Designing a minibinder for a predicted transcriptional regulator

The target is a predicted transcriptional regulator from Actinomycetes, possibly one domain of it.

Target sequence: MTDLGDRIAATLRRERERRDLSVSELARRAGVAKATVSQLESGGGNPSVETLWALATALEIPFAILVDEGVPSPTLIRAGEASTAVPSSASDYLAVLLSASPPHARRDIYLLSAEPGKPRLSDPHPRGTVEHLVMVTGRGRVGPADDPYELSPGDYLSYPGDAPHVFEALTPGMSAVCVVESR

Starting binder: SDSTFKDLTKKQFKMIFNNFAEYYGFPKPSDKTIDDAFDKYKKLVKENPDDDMAEVVKKMYRTMRLYAFQ

Here is the predicted structure of the unmutated complex.
Amino acid sequence: MTDLGDRIAATLRRERERRDLSVSELARRAGVAKATVSQLESGGGNPSVETLWALATALEIPFAILVDEGVPSPTLIRAGEASTAVPSSASDYLAVLLSASPPHARRDIYLLSAEPGKPRLSDPHPRGTVEHLVMVTGRGRVGPADDPYELSPGDYLSYPGDAPHVFEALTPGMSAVCVVESR
Amino acid sequence: SDSTFKDLTKKQFKMIFNNFAEYYGFPKPSDKTIDDAFDKYKKLVKENPDDDMAEVVKKMYRTMRLYAFQ
Repeated sequence: MTDLGDRIAATLRRERERRDLSVSELARRAGVAKATVSQLESGGGNPSVETLWALATALEIPFAILVDEGVPSPTLIRAGEASTAVPSSASDYLAVLLSASPPHARRDIYLLSAEPGKPRLSDPHPRGTVEHLVMVTGRGRVGPADDPYELSPGDYLSYPGDAPHVFEALTPGMSAVCVVESR
Repeated sequence: SDSTFKDLTKKQFKMIFNNFAEYYGFPKPSDKTIDDAFDKYKKLVKENPDDDMAEVVKKMYRTMRLYAFQ
């Protein structure tokens, strides 16, 4: 609770002062009460999404800068905790987001798992995306759709994520760690 | 009167998702991707009523990343 408030306060003060704006002038530009800005910069208040959006717009900064996490505290996810998993309807494929990129980094980390059957053929990800994959258990065929590689536990492969690519289990219980790097 | 991150409208979620995608260099998400992510996010909020606002925002962005990956 106070962690988000402190983050908003620090960012608002920093970005306002960089632009030589008074609290009153920022409030005027954002169309919000001066008291609202003052409360937020002291780490207080319970700002609405509308208020935060208006402030980010007035400062000409991305909304994510105000509200997405900075330096994360330690995070532990036990094996089998699949609360953020999104299965593929076309195959026995599961992606679990292990670590979401903070605002100033451009990488997400997934645990991928699959069972033998139909390969998962991925459509290209955003331009400039590179995937880094380390095989954890089992064997799989991974990489560019036209030239995939067979991987065993411990193997590492990187490939363009912005071109068609495949992820296919060759044994039961296949899993891999995938780092999706964006530009 | 004003929305919190616990009761986002679909319009607000779409605006935030588009901002997220632009900032992190993803293509603009399709309406279907946004709808699916919004439904998942609403379910997560409903299932975790004791989350503070920091945890709600964390779940929002993790959901957006998961759906943008697909």

All structures and outcomes here are computed predictions, and none has been tested by experiment.

Step 1. Assuming the binder acquires F5Y and L8I, the complex is predicted to be less stable than with the starting design, which remains the reference. Binder F5 lies against target V49, L52, F63 and V67, and L8 against V49. The variant cannot be placed reliably, but a tyrosine hydroxyl may be costly in so nonpolar a patch.

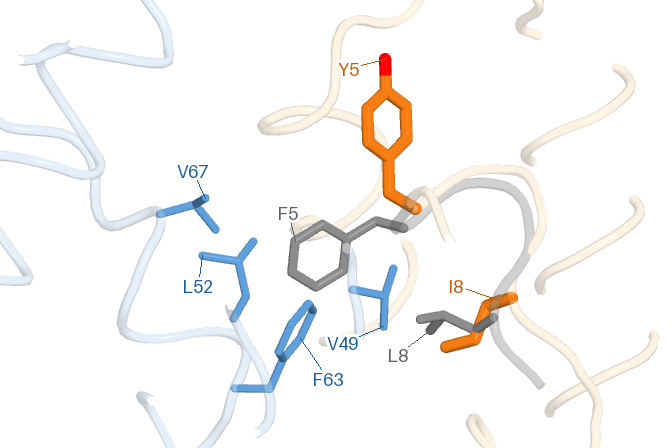
F5Y and L8I beside target V49, L52, F63 and V67, with old side chains gray, new ones orange and target residues blue. The close-ups each come from a single predicted structure, whose polar contacts are dashed; the description keeps to bonds found in a majority of the models.

Step 2. Y24M with Y61F — predicted call: better. Binder Y24 hydrogen-bonds to target D68 and touches P103, whereas M24 only grazes target R106. F61 keeps the tyrosine's contacts with target A64, V67 and D68, suggesting that the ring is sufficient. Although binder F5 loses target V67, both changes enter the reference.

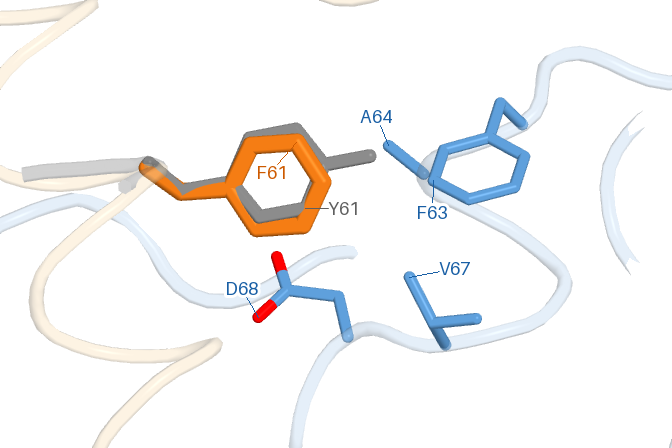
Y61F beside target F63, A64, V67 and D68.

Step 3. L8E with F26Q probably impairs binding severely, according to the model. Polar side chains replace the nonpolar ones meeting target V49 and P126, respectively. Lost hydrophobic contact is a plausible cause, though no dependable complex emerges to show it.

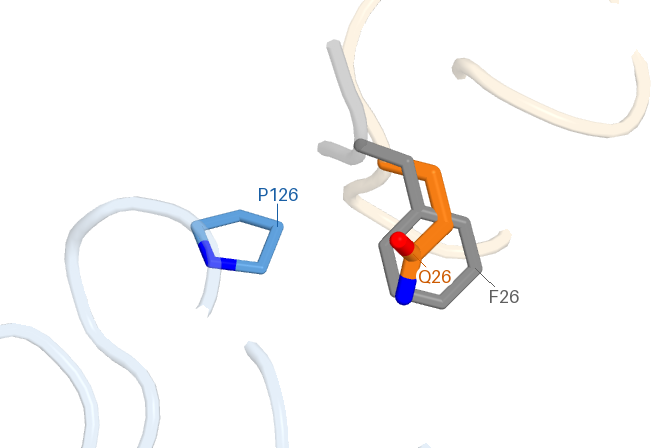
F26Q beside target P126.

Step 4. Within the binder, L8E, F61E and F69M greatly decrease predicted affinity. The variant's placement is uncertain. Glutamate at 61 would bring negative charge near target D68, while F69M removes a ring from target Y110, H125 and V180. L8E is shared with the previous step but is not isolated.

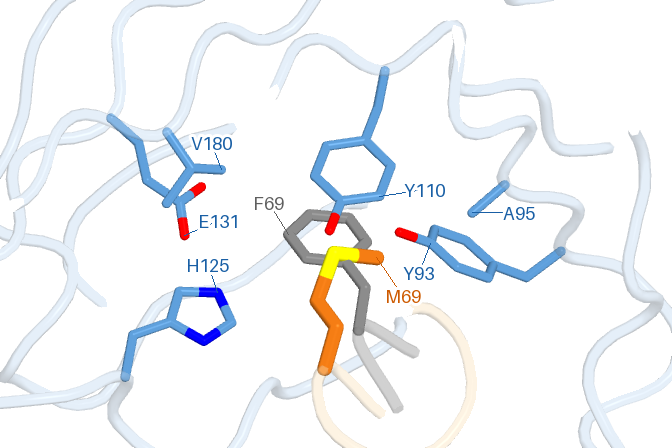
F69M beside target Y110, H125 and V180.

Step 5. With I16V and L66I, the complex is expected to be less stable. The shorter V16 keeps target F63 but no longer reaches W53. Binder I66 keeps target V86 and L97 but loses T84 and A85. Binder K40 also loses its hydrogen bond to the target S83 backbone, while binder R65 gains target L97.

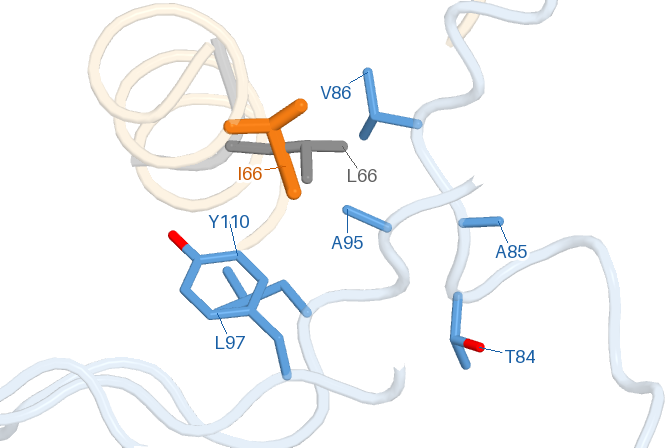
L66I beside target T84, A85, V86 and L97.

Step 6. D2N, Y23F and A54G — predicted call: better. Binder N2 settles against target S48, and removing the charge may ease repulsion from nearby E50. F23 adds target P103 to the tyrosine's contacts with P62 and I65, a nonpolar setting suited to phenylalanine. Binder position 54 stays marginal. All three join the reference, with the credit unresolved.

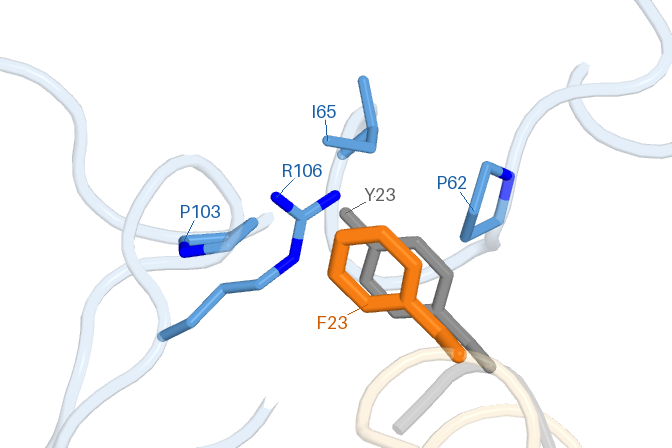
Y23F beside target P62, I65, P103 and R106.

Step 7. T9P with Q12M probably improves binding in the model, and the pair is carried forward. Binder Q12 hydrogen-bonds to target E50, whereas M12 lies across V49, E50 and W53, and binder F20 gains target A64. Broader nonpolar coverage is the likely benefit. Position 9 has no lasting contact either way, though proline could influence the start of the first helix.

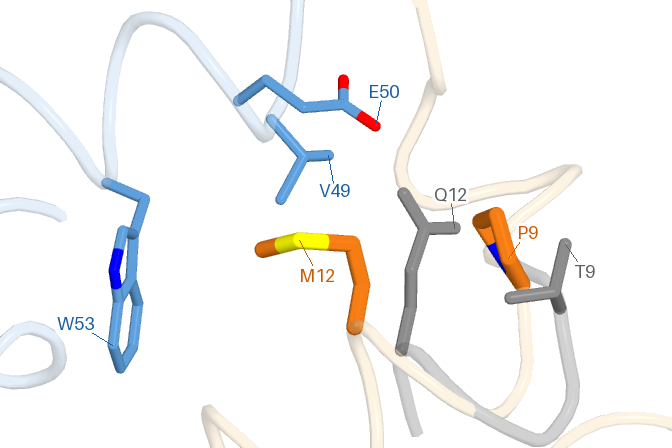
Q12M and T9P with target V49, E50 and W53.

Step 8. L8Y and M53F together sharply decrease the binder's predicted affinity. Y8 still meets target V49, and F53 reaches target I8 as well as L4. Other packing grows too, but binder S3 loses its hydrogen bonds to target V49 and E50. The larger rings may displace the binder's N-terminal loop.

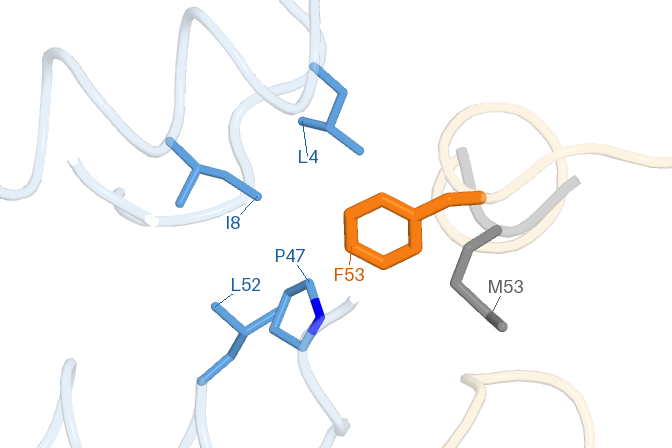
M53F beside target L4, I8, P47 and L52.

Step 9. Assuming the binder takes S1P and R65K, the modelled complex is about as stable as before, so the reference stands. Position 1 remains peripheral. K65 loses packing against target S101 but preserves the hydrogen bond to its backbone and the salt bridge to D108, so lysine appears an adequate substitute.

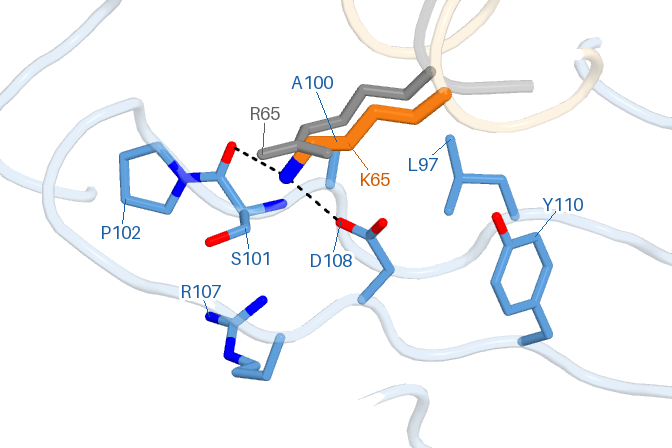
R65K beside target A100, S101 and D108.

Step 10. I16T with R65L — predicted call: far worse. No reliable binding arrangement is found. Threonine is smaller and more polar than the isoleucine facing target W53 and F63, and leucine cannot form arginine's salt bridge with target D108. Either could contribute.

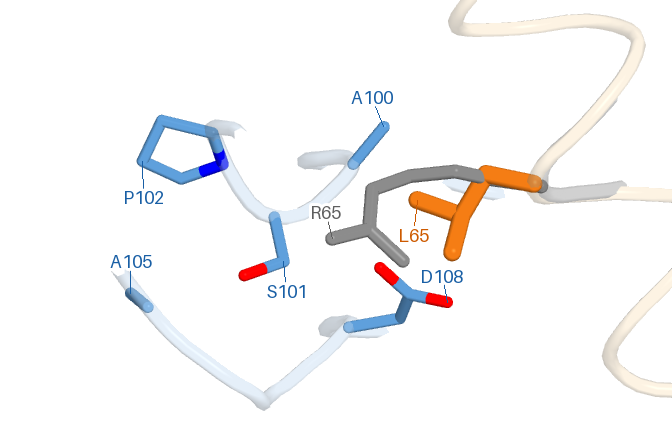
R65L, with the variant overlaid on the earlier design's pose, beside target A100, S101 and D108.

Step 11. I16E with L66I is expected to impair binding severely. The variant again lacks a trustworthy placement. A charge against target W53 and F63 seems more disruptive than exchanging similar hydrophobic residues beside target V86, but the changes are not separated.

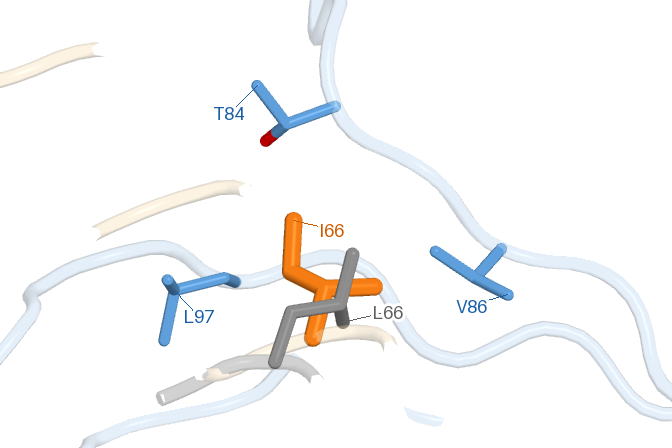
L66I beside target T84, V86 and L97.

Step 12. Within the binder, F20Y and L66A increase predicted affinity and give the new reference. Y20 keeps the contact with target A64, A66 gives up target V86, and binder K58 gains a salt bridge to target E69. The local contacts do not explain the gain, though bulk at 66 appears dispensable.

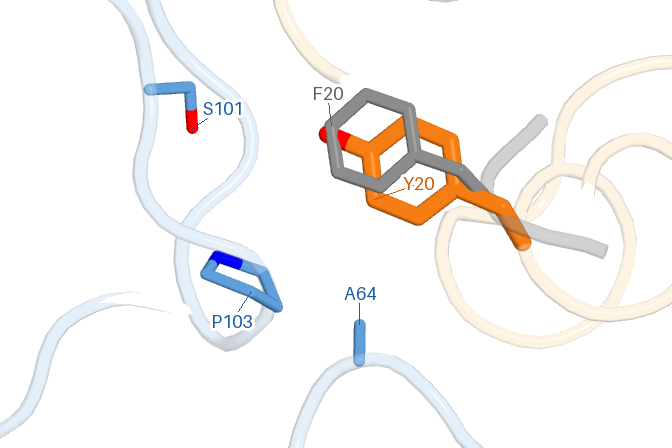
F20Y beside target A64, S101 and P103.

Step 13. Given Y20T and R65S, the complex is predicted to be less stable. T20 hardly reaches target A64, where the ring rests. Binder R65 only skims target A100 and S101 in this reference, and S65 makes no consistent contact. The ring is the more visible loss, although arginine's charge may still matter.

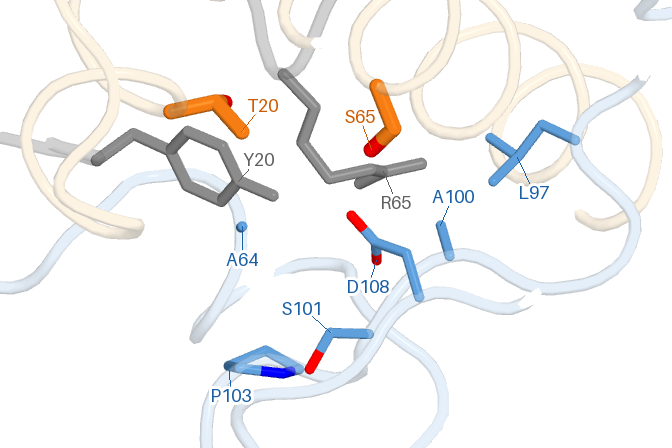
R65S and Y20T with target A64, A100, S101 and D108.

Step 14. M24Y with R62L — predicted call: worse. Y24 keeps target P103 and hydrogen-bonds to the backbone of S101 and P102. L62 meets target T84 and A100, where arginine only brushes L97, and binder R65 regains its salt bridge to target D108. However, binder Y20 leaves target A64 and binder K58 loses target E69, which may outweigh those additions.

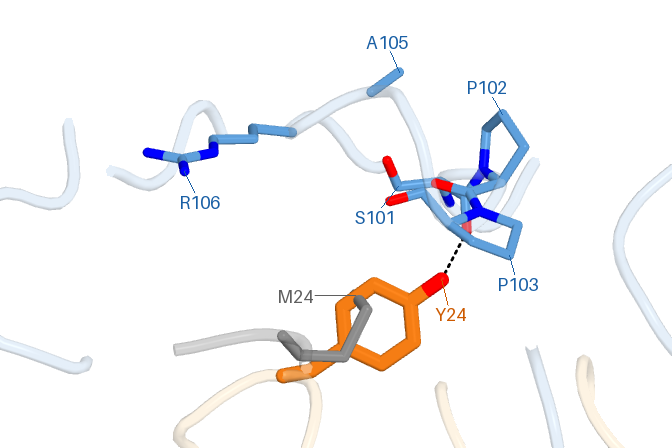
M24Y beside target S101, P102 and P103.

Step 15. F23L with F61Y probably weakens binding, as modelled. L23 keeps target P62 and P103 but loses I65. Y61 retains its packing and adds a hydrogen bond to the target A64 backbone. The result fits a preference for phenylalanine at both positions without establishing either.

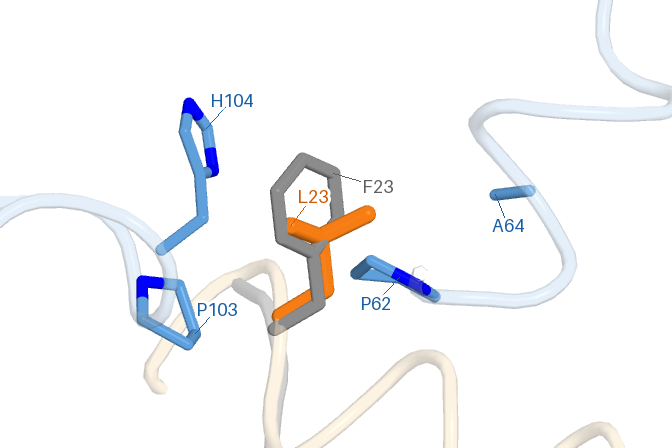
F23L, with the old binder overlaid on the new pose, beside target P62, A64 and P103.

Step 16. K58Q and R62H leave the binder's predicted affinity essentially unaltered, and neither is kept. Q58 replaces the salt bridge to target E69 with a hydrogen bond, while H62 loses only a glancing contact with target L97. A neutral polar partner for E69 may therefore suffice.

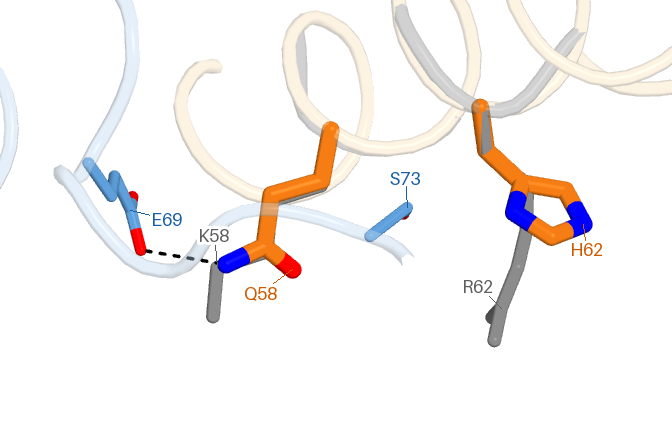
K58Q and R62H, with the old binder overlaid on the new pose, beside target E69 and S73.

Step 17. Assuming the binder acquires N19H and F26W, the computed complex is less stable. H19 keeps asparagine's contact with target W53 and its hydrogen bond to the F63 backbone, and adds packing against P62 and F63. Binder M12 loses target W53, perhaps through crowding. Neither residue at binder position 26 holds a steady contact.

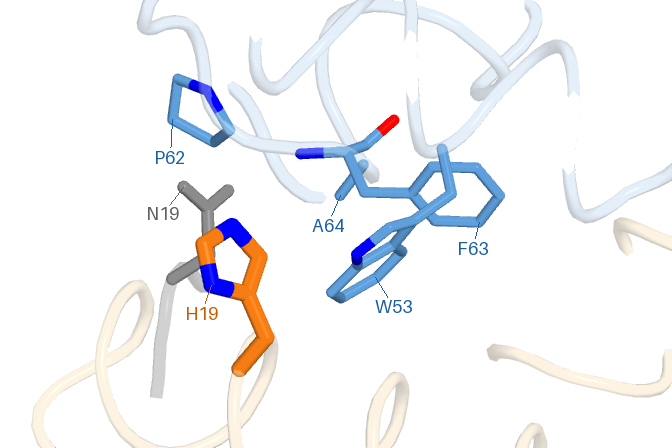
N19H beside target W53, P62, F63 and A64.

The best design is the reference from step 12, carrying D2N, T9P, Q12M, F20Y, Y23F, Y24M, A54G, Y61F and L66A. It is predicted to be far better than the start, with a confidently modelled interface.

Final binder: SNSTFKDLPKKMFKMIFNNYAEFMGFPKPSDKTIDDAFDKYKKLVKENPDDDMGEVVKKMFRTMRAYAFQ

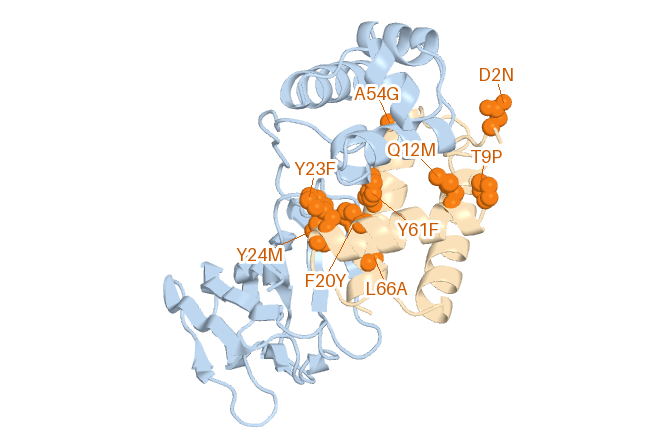
The final complex, with the target pale blue, the binder pale orange and side chains that differ from the start as orange spheres.

The predictions favor nonpolar coverage of target V49, W53 and F63 by binder F5, L8, M12, M15 and I16, supported by hydrogen bonds from binder S3 and N19. They also favor aromatic rings at binder positions 20, 23 and 61, over target P62, A64, I65 and V67, with tyrosine at 20 and phenylalanine at the others. Binder 58 accepts lysine or glutamine opposite target E69, 65 accepts arginine or lysine, and 66 can be small.

Because every change comes in combination, the cautions are inferences. The predictions disfavor acidic residues at binder 8, 16 and 61, smaller side chains at 16, 20 and 23, neutral ones at 65, and added bulk at 8 and 53 that costs S3 its hydrogen bonds. Extra contacts do not reliably help when they displace existing ones.